# Reading a nanobody interface on sigma-24, mutation by mutation

The surface covered here is a helical face of the bacterial RNA polymerase subunit sigma-24, where hydrophobic side chains lie among charged and polar ones. The binder is a nanobody, which reaches this face mainly through its loops CDR1, CDR2 and CDR3. All structures and outcomes below are computer predictions, and real molecules may behave differently.

The target sequence is: MNFTDNIPDDVSVINNTLRGNINSFEILIDRYQDHVSRIVRNHVPRDEAPEVAHDTFVRAYQSLGGFKGTGPFKHWLAKIAIRCCHDFWRGYYQNRENLAGPLPDECRDWVDHCLSDQSAEQEAARVEARDLLQWALGQLSASERTVLTLTHLNEYSAAEAAELLDWSVIRIKVQAHRARKKLRKILAEILPQGIA

The starting nanobody is: QVQLQESGGGLVQAGGSLRLSCAVSGSGFFVFFTDWYRQAPGKQRELVASLMGSRPYEYADSVKGRFTITRDNAKNTVYLQMNSLKPEDTAVYYCHALALRPGNPQERYDYWGQGTQVTVSS

Predicted structure:
């Protein structure tokens, strides 16, 4: 590493921000914007993602004095982003009609079609399948949804997800397997009765 | 208080270009984000482009490749360069900023400009 090409490390930027140089926080926003965006876009509906990403950085700034430096700032920020996504879903369900109600029969046939491995599917069909997947993910617990999103949608390895959540790698693998099984059961059980 | 002043709107022929400006002024605030929204008559306000920190974060699909959001740090001004304009881009365009006070960072402040009209004739 060339010491003369020093890019300020996260800790020095954080300390400058806490000493009152609040414009230094923009460095962290620029540095981690893509990381936060990837987390948020995989957890919340597309048209809500910018607001949740904004909330993530606002909350990170508001909580910056609580960063202990015992792990990478990137991981601390990811926990805030995941929390913001969870808070979005909690409010979403409380303010909307129960999404766990029965699916219409034509949606059931459409879901089966979209879950097939067909690389030539239309973009409109992909968008509707993604919305239905988000609905089904909403039937899982917060932990189940988080593990699936990190390991499947964000493509974190089990080791990376374990570090992020402070879990064992074995726990990540077991929970991901169980969450996938539960999600598959939810999608397969399109019934006259609701799933929730 | 943060003040937002939009300018650069007007009437333009389809295929033309406009550059909107949002001058951000005020003291005692840290401005996190500056965005452009638009609202056509009878429609909901929609995000057009978002600047997070010093870099573009998001564009609406309808404007990708045609619009560019940038910031002039020296003038504390955010621009929206609008190229290849279409009649469906006709709307009032609003500048939006999210800011915090250093002395009371638990309160979030959303500021909106008064809007500037963009009209694209066919």
């Amino acid at each position: 590493m060339n010491f003369t090409d020093n890019i300020p490390d996260d800790v020095s930027v954080i300390n400058n921000t806490l000493r009152g140089n609040i414009n230094s926080f923009e460095i962290l926003i620029d540095r981690y914007q893509d990381h936060v965006s990837r987390i948020v876009r995989n957890h919340v509906p597309r048209d809500e993602a910018p607001e949740v990403a904004h909330d993530t950085f606002v909350r990170a700034y508001q909580s910056l004095g609580g960063f202990k430096g015992t792990g990478p700032f990137k991981h601390w920020l990811a926990k805030i982003a995941i929390r913001c996504c969870h808070d979005f879903w909690r409010g979403y369900y409380q303010n909307r009609e129960n999404l766990a109600g029965p699916l219409p029969d034509e949606c059931r046939d459409w879901v089966d079609h979209c879950l097939s491995d067909q690389s030539a599917e239309q973009e409109a069909a992909r968008v509707e399948a993604r919305d239905l997947l988000q609905w089904a993910l909403g039937q899982l617990s917060a932990s189940e949804r988080t593990v699936l999103t990190l390991t499947h949608l964000n493509e974190y390895s089990a080791a990376e997800a374990a570090e992020l959540l402070d879990w064992s790698v074995i726990r990540i693998k077991v929970q991901a397997h169980r969450a996938r099984k539960k999600l598959r059961k939810i999608l397969a059980e399109i019934l006259p009765q609701g799933i929730a | 208080q943060v003040q937002l002043q939009e300018s650069g709107g007007g009437l333009v022929q389809a295929g033309g270009s406009l550059r909107l400006s949002c001058a951000v002024s005020g003291s005692g605030f840290f401005v996190f984000f500056t965005d452009w929204y638009r609202q056509a008559p009878g429609k909901q306000r929609e995000l057009v482009a978002s600047l997070m920190g010093s870099r573009p974060y998001e564009y609406a699909d309808s404007v990708k490749g045609r619009f560019t959001i940038t910031r002039d740090n020296a003038k504390n001004t955010v621009y929206l360069q609008m190229n290849s304009l279409k009649p469906e881009d006709t709307a009032v365009y609003y500048c939006h900023a999210l800011a915090l006070r250093p002395g009371n960072p638990q309160e979030r402040y959303d500021y909106w400009g008064q809007g500037t009209q963009v009209t694209v004739s066919s």

Residues are numbered sequentially along each chain, without an antibody numbering scheme. Each step mutates the reference, meaning the best design so far, and only an improvement replaces it.

## Phe33 to Asn and Ser54 to Tyr

Is binding preserved, improved or reduced when Phe33 goes to Asn and Ser54 to Tyr? It is predicted to be greatly reduced.

In the reference, Phe33 of CDR1 rests against the target's His54, while Ser54 of CDR2 hydrogen-bonds to the target's Glu26 and Asp30. The variant has no reliable placement on the target. Losing an aromatic surface could be responsible, as could crowding a small polar site with a ring, and this step cannot separate the two.

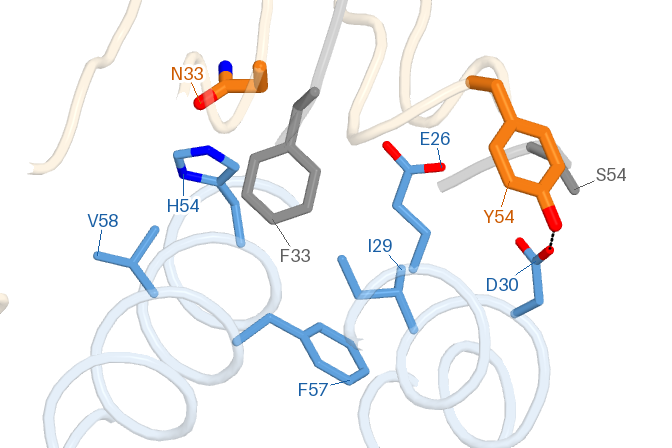
Phe33 to Asn and Ser54 to Tyr near the target's Glu26, Asp30 and His54, with old side chains in gray, new ones in orange and target residues in blue. Dashes in these pictures mark polar contacts in a single prediction; the description keeps to bonds found in a majority of the models.

## Tyr57 to Ile

Would a variant with Tyr57 changed to Ile beat the reference at binding? Probably not; it is predicted to fall far short.

Tyr57 in CDR2 lies across the target's Gln33, Ser37, Pro50 and Ala53. With Ile, the modelled binding arrangement becomes uncertain. A greasy side chain that branches near the backbone may fit this partly polar site poorly.

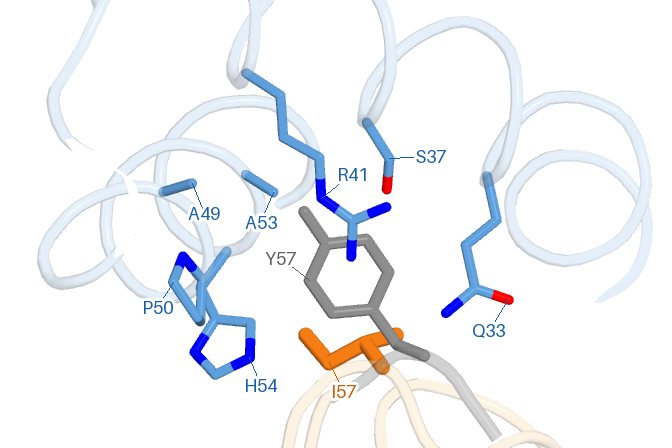
Tyr57 to Ile beside the target's Gln33, Ser37, Pro50 and Ala53.

## Arg55 to Trp, Tyr57 to Arg, Leu98 to Val and Pro102 to Arg

Does binding go up, go down or stay flat with Arg55 to Trp, Tyr57 to Arg, Leu98 to Val and Pro102 to Arg? The prediction goes sharply down.

Arg55 in CDR2 forms a salt bridge with the target's Asp34, which Trp cannot do, and Arg57 would put a positive charge near the target's Arg41. In CDR3, Leu98 grazes the target's Val58 and Pro102 leans on its Ile22. No dependable complex emerges, and the blame cannot be divided.

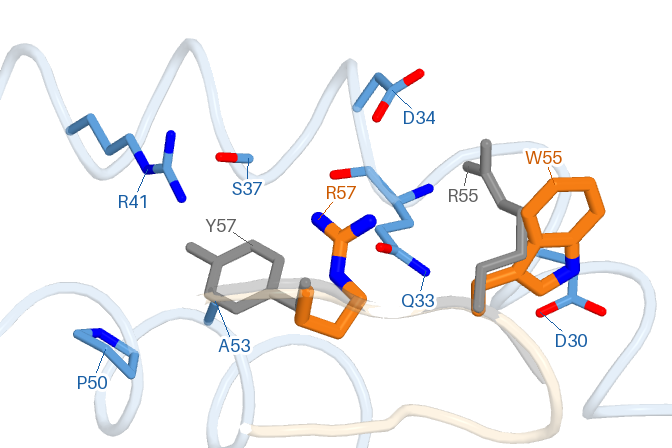
Tyr57 to Arg and Arg55 to Trp, laid onto the earlier design's pose, near the target's Asp30, Asp34, Arg41 and Pro50.

## Asp35 to Asn and His96 to Leu

What do Asp35 to Asn and His96 to Leu do to affinity? Predicted affinity increases, and this variant becomes the reference.

Asp35 in CDR1 only brushes the target's His54, and neither Asn35 nor either residue at CDR3 position 96 holds a steady contact. Elsewhere, the binder's Pro105 gains the target's Tyr61, while its Phe30 and Tyr57 lose some packing. These shifts do not explain the gain. Removing a negative charge near an acidic surface might help, but the two mutations arrive together.

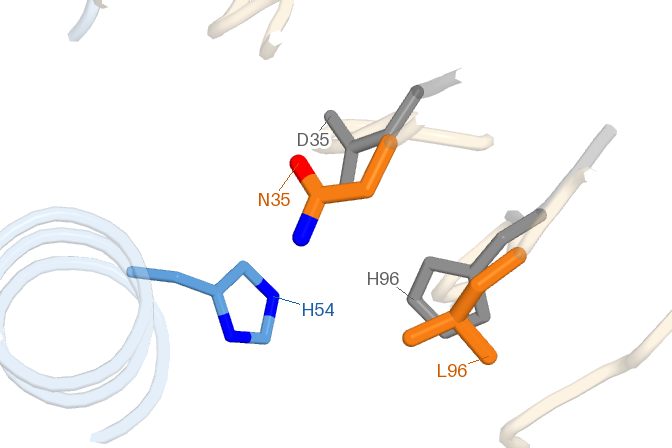
Asp35 to Asn and His96 to Leu, with the target's His54.

## Pro102 to Met

True or false: Pro102 to Met costs the binder some binding. False; predicted binding is retained at about the same level.

Both side chains touch the target's Ile22, suggesting that either nonpolar residue can supply this CDR3 contact. The binder's Phe33 also picks up the target's Val58, to no evident benefit, and Pro102 stays.

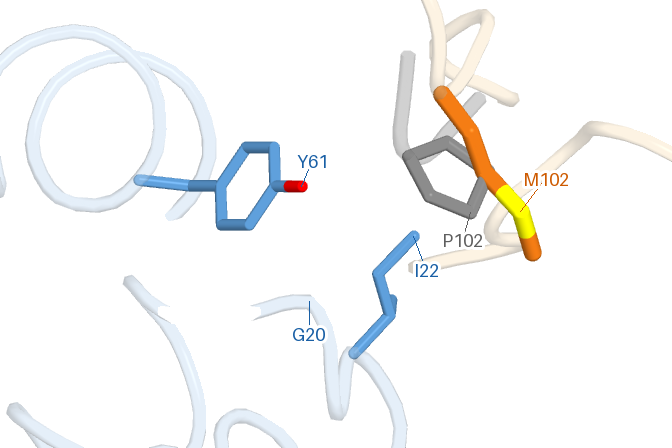
Pro102 to Met near the target's Gly20, Ile22 and Tyr61.

## Gly53 to Arg

Is Gly53 to Arg a gain, a loss or neutral for binding? It is a predicted loss.

Gly53 in CDR2 sits just within reach of the target's Glu26, Ile29 and Asp30. Arg might seem a good partner for those acids, yet it finds no lasting contact and the nanobody binds in a different pose. The loop probably has too little room here for a long side chain.

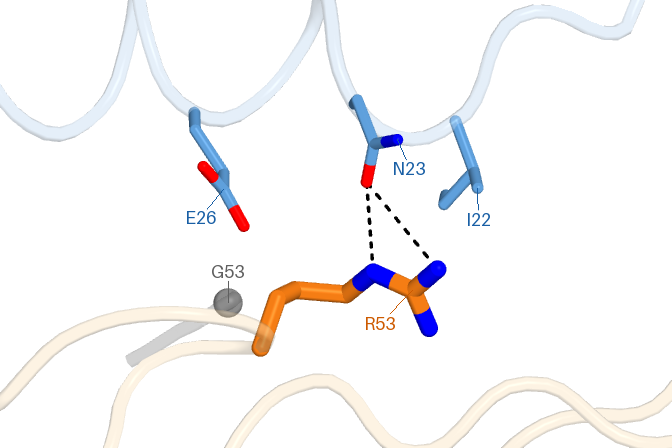
Gly53 to Arg, with the old binder laid onto the new pose, near the target's Ile22, Asn23 and Glu26.

## Met52 to Thr

Does Met52 to Thr preserve, improve or reduce binding? In the prediction, it preserves it.

Met52 in CDR2 nestles against the target's Ile29, Ala53 and Phe57, and its backbone hydrogen-bonds to Gln33. The shorter Thr keeps Phe57, hydrogen-bonds to Gln33 and His54, and leaves room that the binder's Phe33 seems to use to reach Ile29 and Phe57. The exchange looks even, so the reference keeps Met.

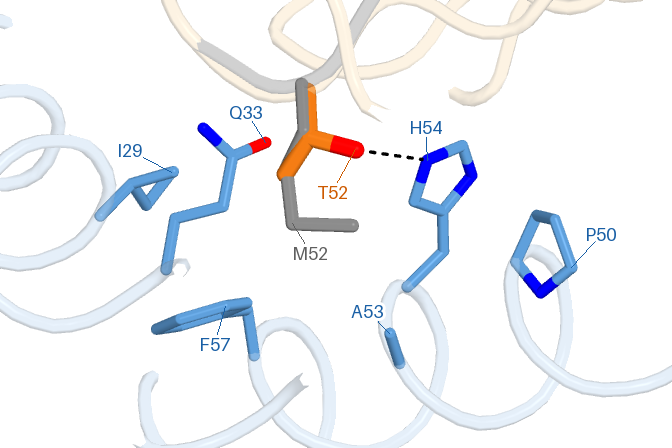
Met52 to Thr among the target's Ile29, Gln33, His54 and Phe57.

## Glu58 to Asp

If Glu58 were changed to Asp, would the variant outbind the reference? Probably not; they are predicted to be even.

Either acid at this CDR2 position forms salt bridges with the target's Arg41 and Arg46, although Asp gives up contact with Pro50. Charge appears to matter more than length. The reference is unchanged.

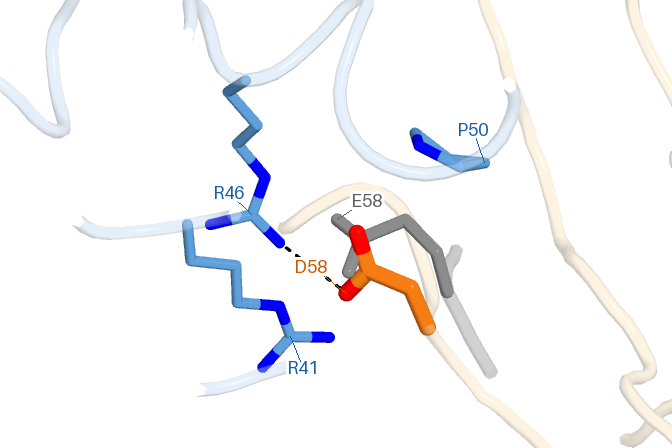
Glu58 to Asp with the target's Arg41, Arg46 and Pro50.

## Arg101 to Ser

Up, down or flat: where does Arg101 to Ser take binding? The prediction is flat.

Arg101 in CDR3 only skims the target's Ile22 and Tyr61, and Ser still skims Tyr61. With so little contact there is presumably little to lose. Arg remains for now.

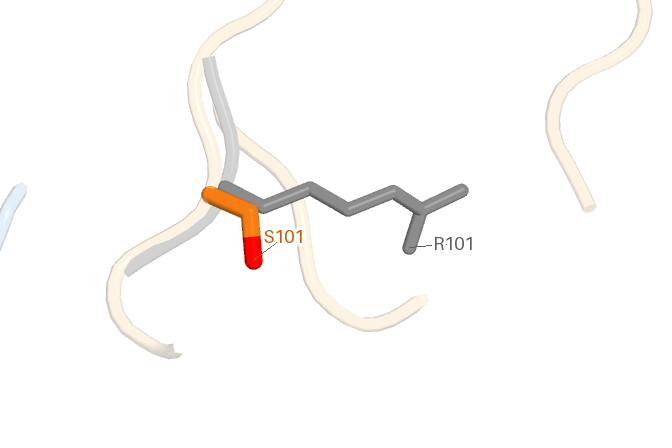
Arg101 to Ser, with no target residue close enough to be drawn.

## Met52 to Arg and Arg101 to Asn

How does affinity respond to Met52 to Arg together with Arg101 to Asn? Predicted affinity drops steeply.

The variant settles into no trustworthy pose. Since position 101 already tolerates Ser, suspicion falls on Arg52, which would push a long, charged side chain toward the target's hydrophobic Ile29 and Phe57. That remains an inference, because neither mutation is tested alone.

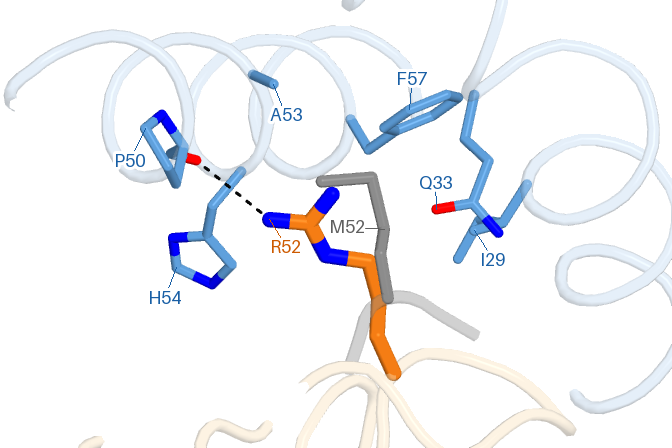
Met52 to Arg among the target's Ile29, Gln33, His54 and Phe57.

## Ser54 to Gly, Arg55 to Gln, Tyr57 to Leu and Pro105 to Tyr

True or false: Ser54 to Gly, Arg55 to Gln, Tyr57 to Leu and Pro105 to Tyr together cost binding. True, and the predicted loss is large.

Gly54 still hydrogen-bonds through its backbone but has no hydroxyl for the target's Asp30. Gln55 loses the salt bridge to Asp34, and Leu57 keeps Pro50 but loses Ser37 and Ala53. In CDR3, Tyr105 gives up the target's Tyr61 and merely brushes Gln62. The binder's Met52 also loses its hold on Ile29 and Gln33. CDR2 seems to loosen broadly, with no single mutation identifiable as the cause.

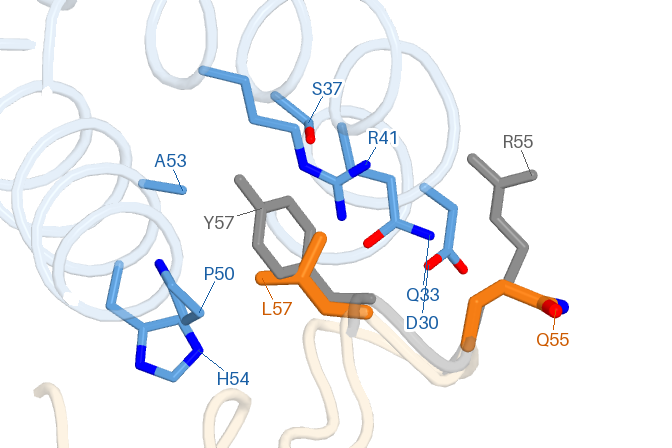
Tyr57 to Leu and Arg55 to Gln near the target's Asp30, Gln33, Ser37 and Pro50.

## Phe33 to Tyr, Met52 to His, Arg55 to Tyr and Leu98 to Val

Do Phe33 to Tyr, Met52 to His, Arg55 to Tyr and Leu98 to Val amount to a gain, a loss or no change? They amount to a heavy predicted loss.

In the reference, Phe33 and Leu98 both press against the target's His54, and Met52 lies nearby on Ala53 and Phe57. The mutations reshape this cluster and also remove the charge that pairs with the target's Asp34. The variant cannot be placed with confidence, so these are only possible causes.

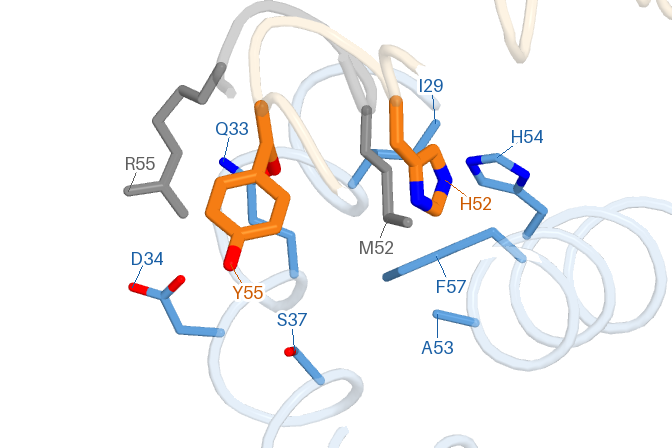
Met52 to His and Arg55 to Tyr near the target's Ile29, Asp34, His54 and Phe57.

## Phe30 to Ile, Met52 to Arg, Leu98 to Pro and Pro102 to Arg

Is binding preserved, improved or reduced after Phe30 to Ile, Met52 to Arg, Leu98 to Pro and Pro102 to Arg? It is predicted to be severely reduced.

Phe30 in CDR1 and Pro102 in CDR3 both cover the target's Ile22, and both are replaced. Arg52 again brings charge to a largely hydrophobic site, while Pro98 could distort CDR3 where it meets the target's His54. No convincing pose remains to tell these explanations apart.

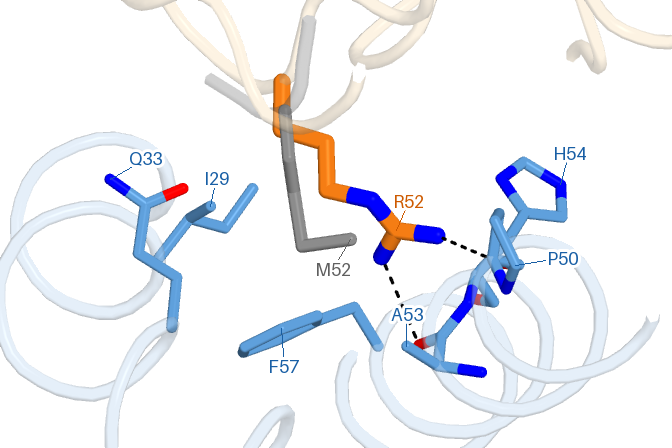
Met52 to Arg beside the target's Ile29, Ala53, His54 and Phe57.

## Met52 to Thr, Glu58 to Asp, Arg101 to Ser and Asp110 to His

Would a variant combining Met52 to Thr, Glu58 to Asp, Arg101 to Ser and Asp110 to His beat the reference? Most likely yes, by the prediction, and all four mutations are carried forward.

Thr52 again hydrogen-bonds to the target's Gln33 and His54, Asp58 pairs with Arg46, and Ser101 stays peripheral. In CDR3, Asp110 has no steady contact, whereas His110 hydrogen-bonds to the target's Glu51 and Asp55. Swapping an acid for a hydrogen-bond donor suits that acidic patch. Because the other three mutations are neutral individually, His110 is a plausible source of the gain, though it is not tested alone.

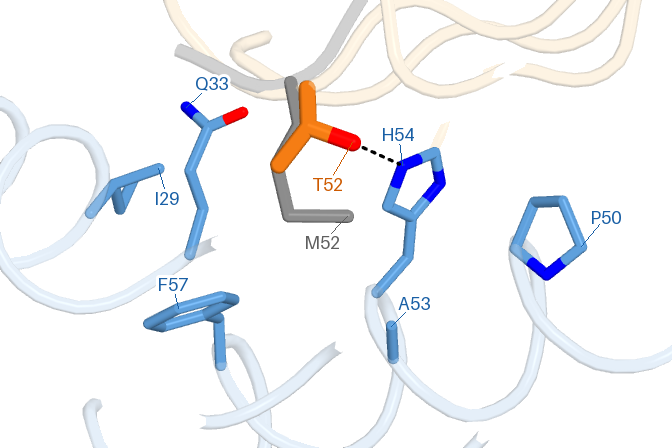
Met52 to Thr with the target's Ile29, Gln33, His54 and Phe57.

## Asn35 to Asp

Does binding move up, move down or stay flat with Asn35 to Asp? Predicted binding moves far down.

Asn35 now lies at the fringe of the target's Pro50, Glu51 and His54. Asp keeps only a faint touch on His54, and the binder's Phe32 slides from the target's Ile22, Glu26 and Ile29 toward Phe25, Phe57 and Val58. The side chains are similar in size, so repulsion from Glu51 is a likely cause. This reversal isolates position 35 and supports keeping Asn, even though it makes little direct contact.

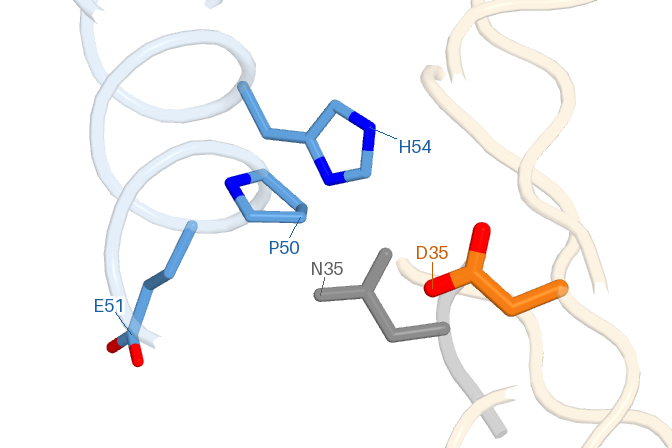
Asn35 to Asp near the target's Pro50, Glu51 and His54.

## Tyr57 to Ser

What is the effect of Tyr57 to Ser on affinity? Predicted affinity increases, and the variant becomes the reference.

Tyr57 spreads over the target's Ser37, Arg41, Ala49, Pro50 and Ala53, while Ser only grazes Gln33 and His54. Meanwhile the binder's Ser50 gains a hydrogen bond to His54. The contacts alone do not explain the improvement, but a small polar residue may let CDR2 settle more comfortably. The earlier loss with Ile therefore need not mean that a ring is required, although the surrounding binder has changed since then.

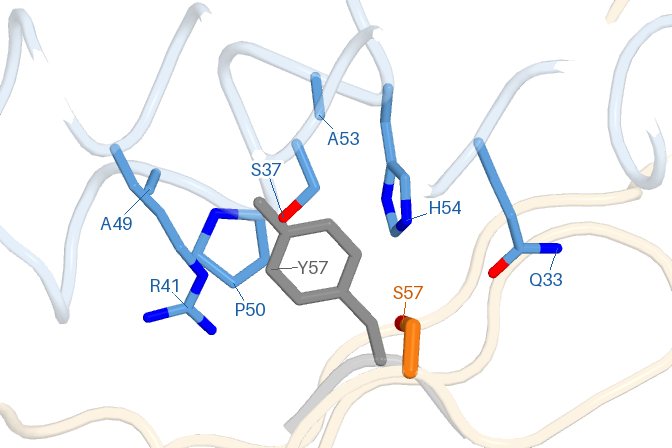
Tyr57 to Ser near the target's Gln33, Ser37, Arg41, Pro50 and His54.

## What this target wants

The best design combines Asp35 to Asn, Met52 to Thr, Tyr57 to Ser, Glu58 to Asp, His96 to Leu, Arg101 to Ser and Asp110 to His. It is predicted to bind far better than the starting nanobody, with a confidently modelled interface.

Its sequence is: QVQLQESGGGLVQAGGSLRLSCAVSGSGFFVFFTNWYRQAPGKQRELVASLTGSRPSDYADSVKGRFTITRDNAKNTVYLQMNSLKPEDTAVYYCLALALSPGNPQERYHYWGQGTQVTVSS

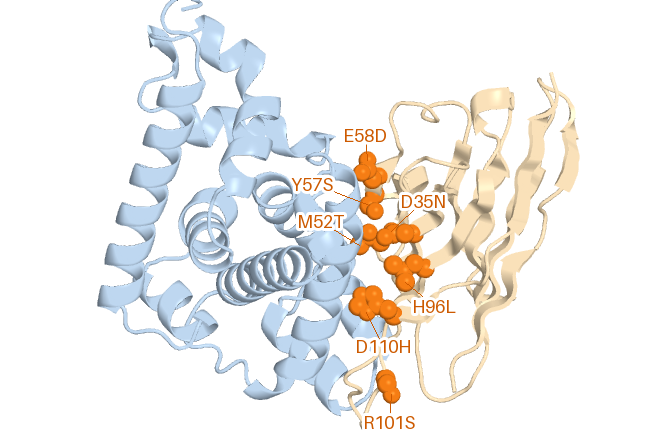
The whole final complex, with the target in pale blue, the binder in pale orange and side chains that differ from the start as orange spheres.

The predictions favor nonpolar cover for the target's Ile22, Phe25, Ile29, Phe57, Val58 and Tyr61, supplied by the binder's Phe30, Phe32, Phe33, Leu98 and Leu100. Hydrogen bonds from the binder's Ser50 and Thr52 engage the target's His54, although Met also serves at position 52.

Around this core, they favor complementary polar groups. The binder's Ser54, Arg55 and framework Arg71 meet the target's Asp30, Asp34 and Glu26, respectively. An acid at binder position 58 faces the target's Arg41 and Arg46, while neutral Asn35 and the donor His110 suit the patch around its Glu51 and Asp55. Several of these preferences rest on contacts or combined mutations rather than isolated tests.

The favored design keeps Gly at binder position 53 and a small polar Ser at 57, while positions 101 and 102 allow some variation. The clearest things to avoid are Asp at 35, Arg at 53 and Ile at 57, each predicted to weaken binding on its own. Arg or His at 52 and the removal of Arg55 also deserve caution, since they appear only in combinations with large predicted losses.